Changing a nanobody against a nuclear transport factor 2 family protein

The target is a nuclear transport factor 2 family protein from a Chloroflexota bacterium.

Target sequence: MQLSGDDRTAIQDLVSRYNMAHDTDDVDGWLDTFTEDATFITGRSRREGHAELREFFLHGGERLPNVRHITYNSVFEPIEGESERVMMHSDLLVFRADDPPVLVLTRRYHDTLRRDGGEWRFERREITAD

Starting nanobody, numbered sequentially like the target: QVQLVESGGGLVRTGGSLRLSCAASGSGISILVAKWYRQAPGLQREWIATIYPGGLIDYASSVEGRFTGSRENEETVYLYLNNLEPEDTAVYYCEVLDSDSLISYWGQGTQVTVSS

The predicted pose of the binder on its target:
Amino acid sequence: MQLSGDDRTAIQDLVSRYNMAHDTDDVDGWLDTFTEDATFITGRSRREGHAELREFFLHGGERLPNVRHITYNSVFEPIEGESERVMMHSDLLVFRADDPPVLVLTRRYHDTLRRDGGEWRFERREITAD
Amino acid sequence: QVQLVESGGGLVRTGGSLRLSCAASGSGISILVAKWYRQAPGLQREWIATIYPGGLIDYASSVEGRFTGSRENEETVYLYLNNLEPEDTAVYYCEVLDSDSLISYWGQGTQVTVSS
């Protein structure tokens, strides 16, 4: 039920790797944060698996220049009877790294994380406006 | 079914001005980010401007100081074309990123023709 301190640290690292890969246009690094069968949901749009995720990353919308994705306020919800999955809800802030920095948008993440072979990855990531 | 409508193109003399608009019509788009492009015959499409939430706008160096973007609301953006030159002759397109789906949509384009 409760995540270990090591698990929480690993998940925080996963989140950082996702954001860093996104902000540096590293599609392979970004995909590596997802399970092979992952689901990615934005409103009514749904992507399943690395092939569709790659297409979304490269072509699903305009890549914004010079941004920083910052994930914050992560709250974990245990899944009853599960030791290798957890749900997580977070806030997303996206800034232009201008001088001064400019807040561009905010979103929320609703995630299911899965641990396979000692590695945590996103099994499901949903982005919502609230 | 998403419908983007660019309008405001036309024929204008060198030094003239036009206002282009890009509007969602119908179904449910809320414009998160809008981009303007142009394409002259036989050339590759050229990025012109990006209009962000909250009023931030980036411009290509080729049009900075002459073109001005603006956002009226979550369904409509504008591009003001000033001090037009024959080299500005092109079909102008908008691309919008829908706030909900994070999918981009393109309009059909509006022709701008600048005569000597």

The structures and binding effects are all computed rather than measured, so they could be mistaken.

Relative to the starting design, our first incumbent, S99K is predicted to weaken association with the target. In the binder's CDR3 loop, S99 hydrogen-bonds to target R107 through both backbone and side chain. The lysine variant cannot be placed reliably, perhaps because a long, positive side chain fits poorly beside an arginine.

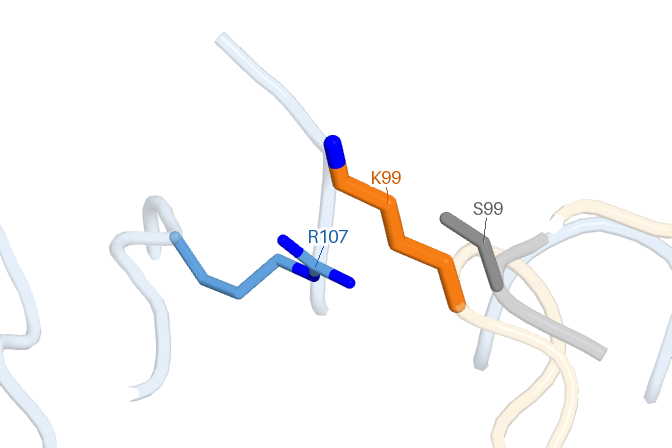
S99K and target R107, with the old side chain gray, the new one orange and the target blue. Here and below, any dashes link polar atoms that lie close in one sampled model; some don't hold up in repeat predictions, and the text doesn't count them.

The Y52L variant's modelled engagement likely remains steady. The CDR2 tyrosine only grazes target L64, P65 and R96, while leucine settles against L64. That small hydrophobic contact apparently brings no net advantage, so Y52 stays.

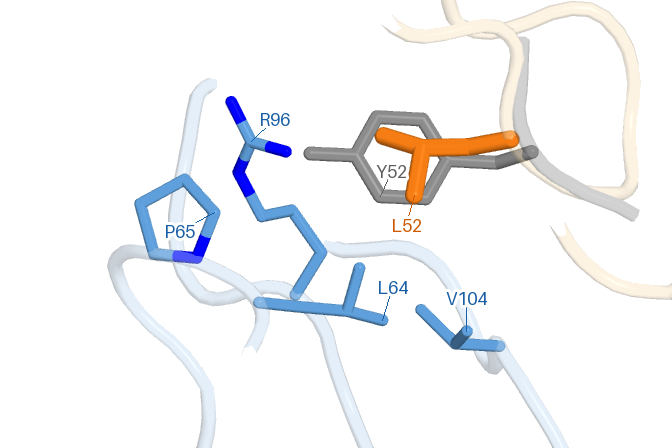
Y52L with target L64, P65, R96 and V104.

L102Q, compared with the incumbent, is predicted to reduce affinity. This CDR3 leucine rests against target T42 and F56, and glutamine leaves the binding arrangement uncertain. A polar amide is probably a poor substitute for leucine beside the aromatic ring.

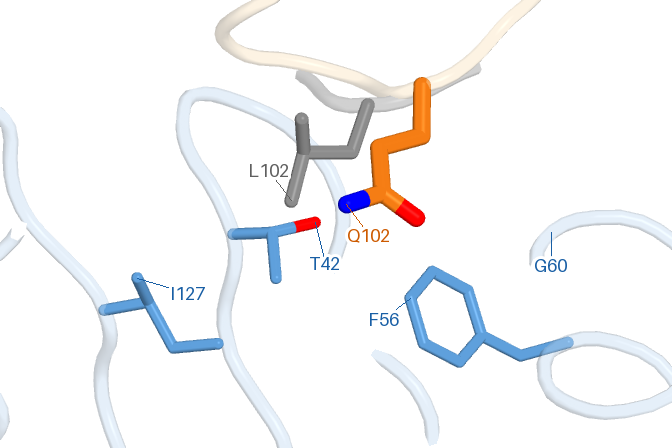
L102Q with target T42, F56, G60 and I127.

Relative to the incumbent, I103E greatly strengthens the predicted association. The CDR3 isoleucine hardly reaches target S45, R47 and G60, whereas glutamate hydrogen-bonds to S45, lies against S45 and F56, and forms a salt bridge with R47. A carboxylate seems well matched to that hydroxyl and positive charge. Elsewhere, binder D98 gains a salt bridge with target R44, and binder K35 trades its bridge with target E62 for a hydrogen bond to the R63 backbone. This variant becomes the incumbent.

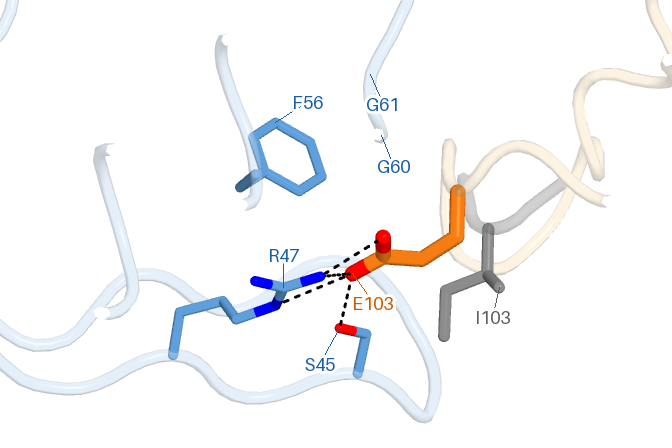
I103E with target S45, R47 and F56.

With L56Q and E95Q together, computed engagement likely intensifies. CDR2 position 56 touches target V102 before and after. In CDR3, E95 has no stable partner, while Q95 hydrogen-bonds to the backbone of target H59 and E62. An amide can donate hydrogen bonds that a carboxylate cannot, which may help, but neither change is tested alone. Both carry forward.

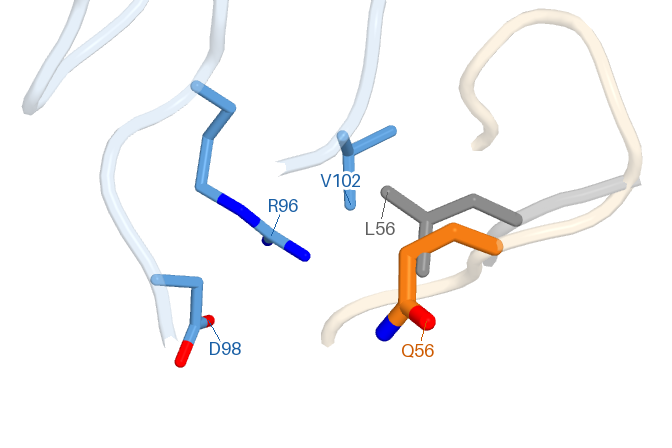
L56Q with target R96, D98 and V102.

L32F is predicted to reduce affinity sharply compared with the new incumbent. Either CDR1 side chain contacts target L105, but with phenylalanine, binder K35, Y52 and P53 lose their respective contacts with target R63, V102 and V104. The larger ring may be pushing its neighbors out of position.

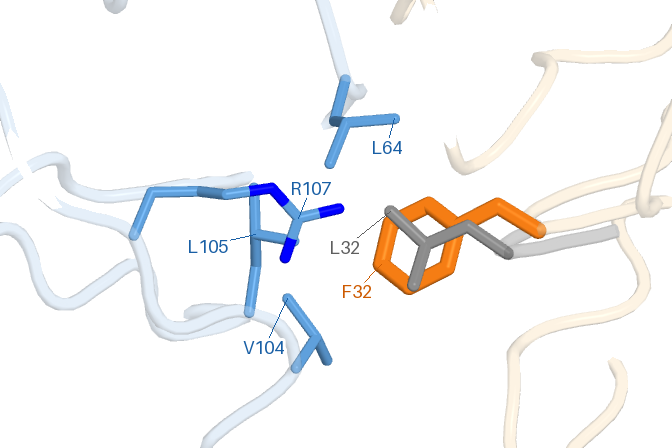
L32F with target L64, V104, L105 and R107.

Against the same incumbent, L32D weakens the modelled association. Aspartate exchanges the contact with target L105 for a salt bridge with R107, and the binder shifts. New contacts form, but binder V33 leaves target L64, and binder G28 loses its backbone hydrogen bond to target R44. Taken with L32F, this suggests that the site prefers a hydrophobic side chain of moderate size.

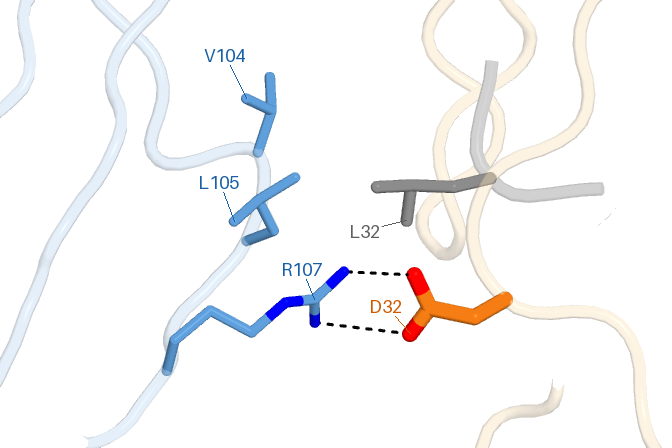
L32D with target V104, L105 and R107.

For the variant combining D100E and S101G, predicted engagement likely fades a great deal. In CDR3, D100 holds target R44 by a salt bridge and a hydrogen bond to its backbone, while S101 leans on R44 and bonds through its own backbone to target T42. The variant has no dependable placement. A longer acid, a more flexible loop or both could be responsible.

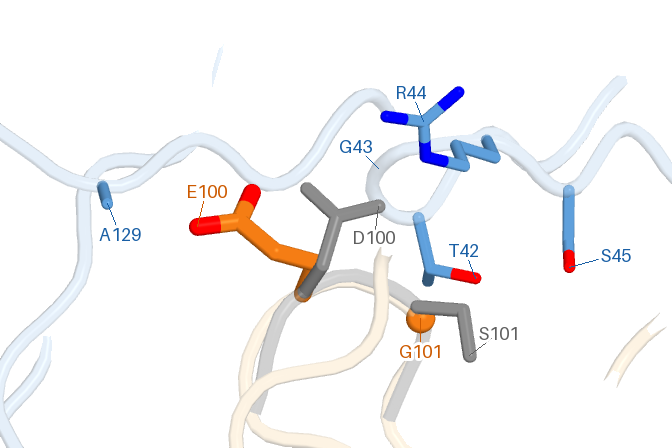
D100E and S101G with target T42, G43, R44 and S45.

E103D, compared with the incumbent, is expected to reduce affinity. Aspartate keeps the hydrogen bond to target S45 and the salt bridge with R47, but loses the close packing against S45 and F56. Since the charge is unchanged, glutamate's extra methylene appears to matter.

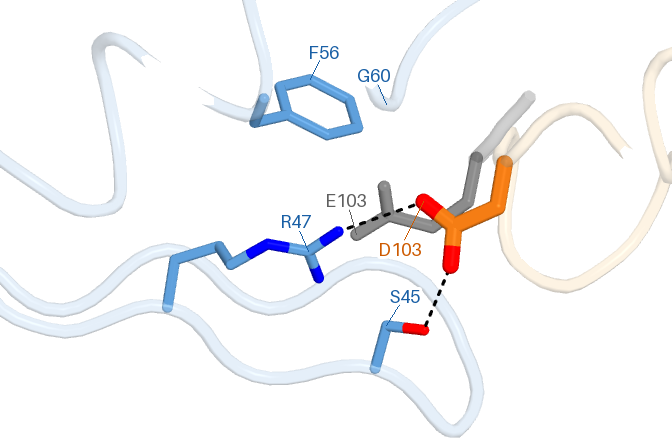
E103D with target S45, R47, F56 and G60.

Relative to the incumbent, L32F with Q95R weakens the predicted association. Binder F32 touches target V104 as well as L105. Binder R95 keeps the hydrogen bond to target H59 and replaces the bond to the E62 backbone with a salt bridge to its side chain. However, binder Y52, P53 and Q56 lose their hold on target V102 and V104. The losses partly echo L32F alone, so arginine is not necessarily to blame.

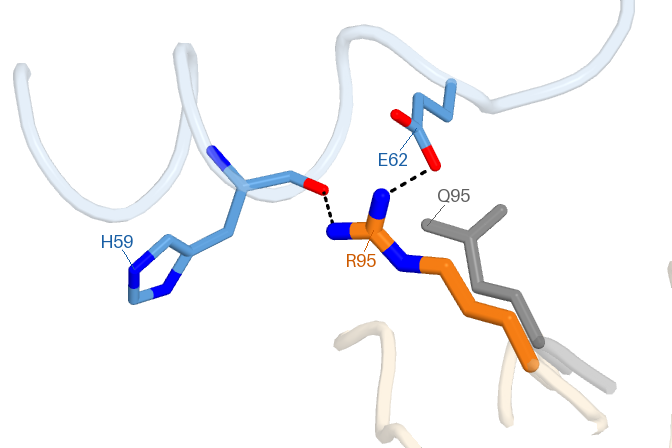
Q95R with target H59 and E62.

The D98N variant's computed engagement likely fades markedly. Asparagine is about the size of this CDR3 aspartate but neutral, and it loses the salt bridge with target R44 without finding another lasting contact. Binder G28, Y52 and E103 also lose contacts, suggesting that the charge pair helps seat the wider interface.

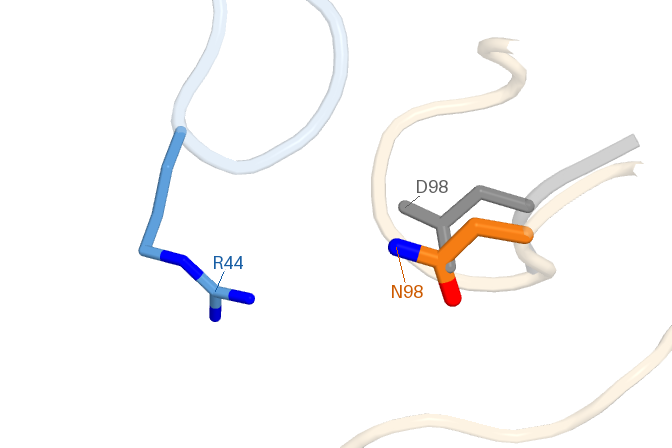
D98N with target R44.

P53W is predicted to reduce affinity compared with the incumbent. The CDR2 proline sits against target V104, whereas tryptophan finds no consistent partner. Binder L32 also leaves target L105, and binder Y52 and Q56 leave target V102. Proline's compact ring, or the loop shape it imposes, probably suits this strand better.

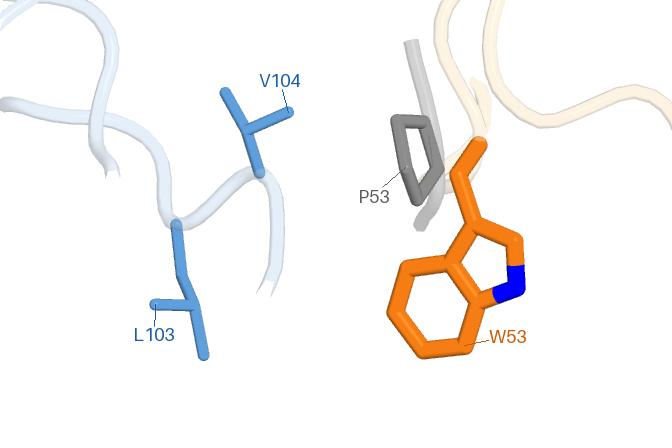
P53W with target L103 and V104.

Relative to the incumbent, S104R weakens the computed association. The CDR3 serine nestles against target H59 and hydrogen-bonds to it. Arginine bonds to the H59 backbone and lies against target G60 instead. A small polar side chain may simply fit this spot more comfortably.

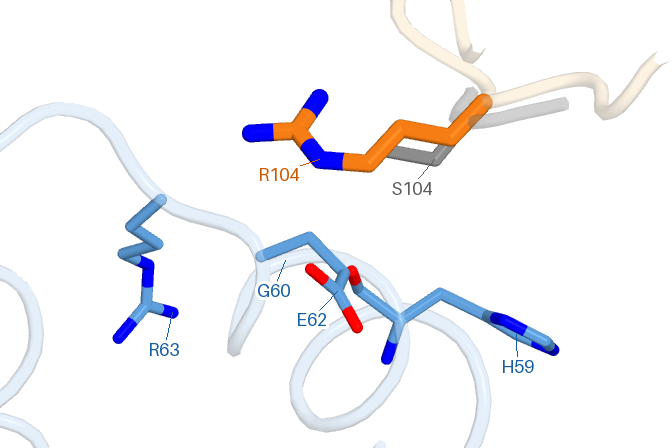
S104R with target H59, G60, E62 and R63.

The K35R variant's modelled engagement likely intensifies. In the incumbent, this CDR1 lysine hydrogen-bonds to the backbone of target E62 and R63. Arginine keeps only the R63 bond but adds contact with target L64, so its broad, flat guanidinium group plausibly supplies both a donor and a packing surface. This change carries forward.

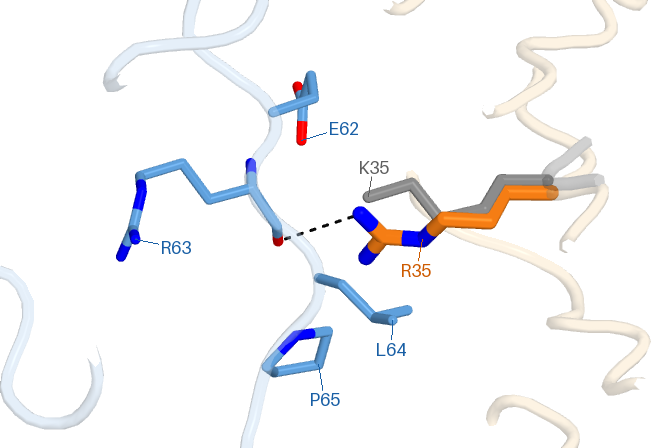
K35R with target E62, R63, L64 and P65.

R35E, compared with that new incumbent, is predicted to reduce affinity severely. Glutamate loses the bond to target R63 and only brushes L64. Binder framework residues Y37 and R45 lose their hydrogen bond and salt bridge to target E62, and binder L102 leaves target F56. Removing a donor and adding negative charge near E62 probably both hurt.

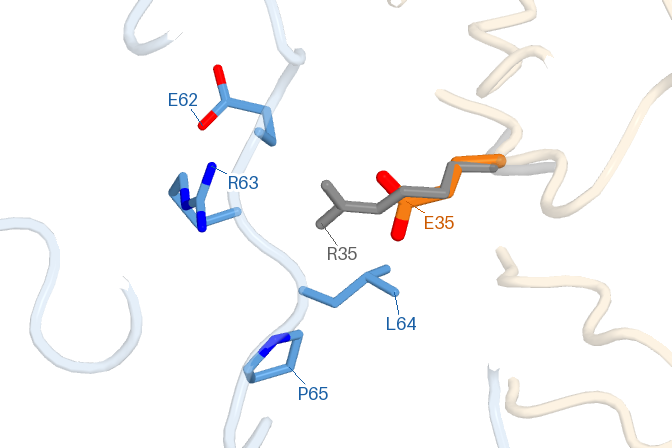
R35E with target E62, R63, L64 and P65.

Relative to the incumbent, P53V with S104Q greatly weakens the predicted association. Valine scarcely meets target V104, where proline fits closely. Glutamine lies against target H59 and G60 but lacks serine's hydrogen bond, and binder L102 loses target F56. Either change could contribute, and neither is kept.

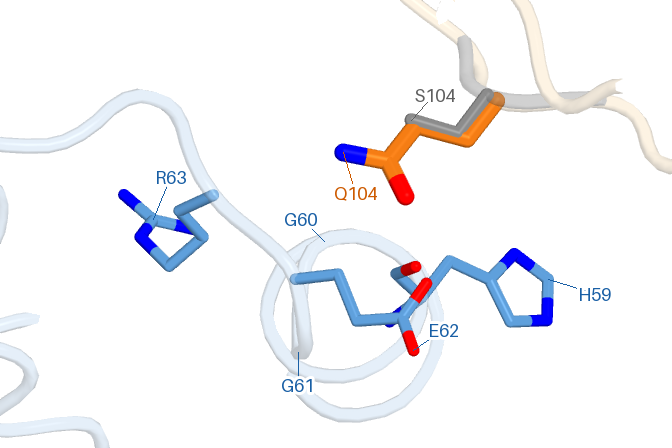
S104Q with target H59, G60 and E62.

The best design overall carries K35R, L56Q, E95Q and I103E. It is predicted to bind far better than the start, with a confidently modelled interface.

Its sequence: QVQLVESGGGLVRTGGSLRLSCAASGSGISILVARWYRQAPGLQREWIATIYPGGQIDYASSVEGRFTGSRENEETVYLYLNNLEPEDTAVYYCQVLDSDSLESYWGQGTQVTVSS

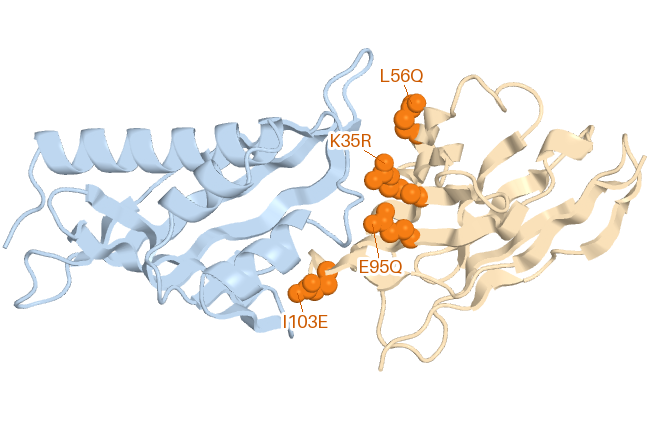
The final complex, with the target pale blue, the binder pale orange and side chains that differ from the start as orange spheres.

The predictions favor an acidic CDR3 facing the target's arginines: binder D98 and D100 at target R44, and binder E103 at target R47, with enough length to reach F56. They also favor hydrophobic contacts of moderate size, with binder L32 on target L105, binder P53 on target V104 and binder L102 on target F56.

Along target H59 to L64, the preferred binder residues are hydrogen-bond donors: arginine at 35, serine at 104 and possibly glutamine at 95, whose benefit is seen only alongside Q56. Serine at binder position 99 likewise suits target R107.

The predictions argue against aromatic bulk at binder 32 or 53, an acid at 32 or 35, long positive side chains at 99 or 104, a polar amide at 102, neutralizing D98, shortening E103, or replacing D100 and S101 with glutamate and glycine. A new salt bridge is not enough when it comes at the cost of the surrounding contacts.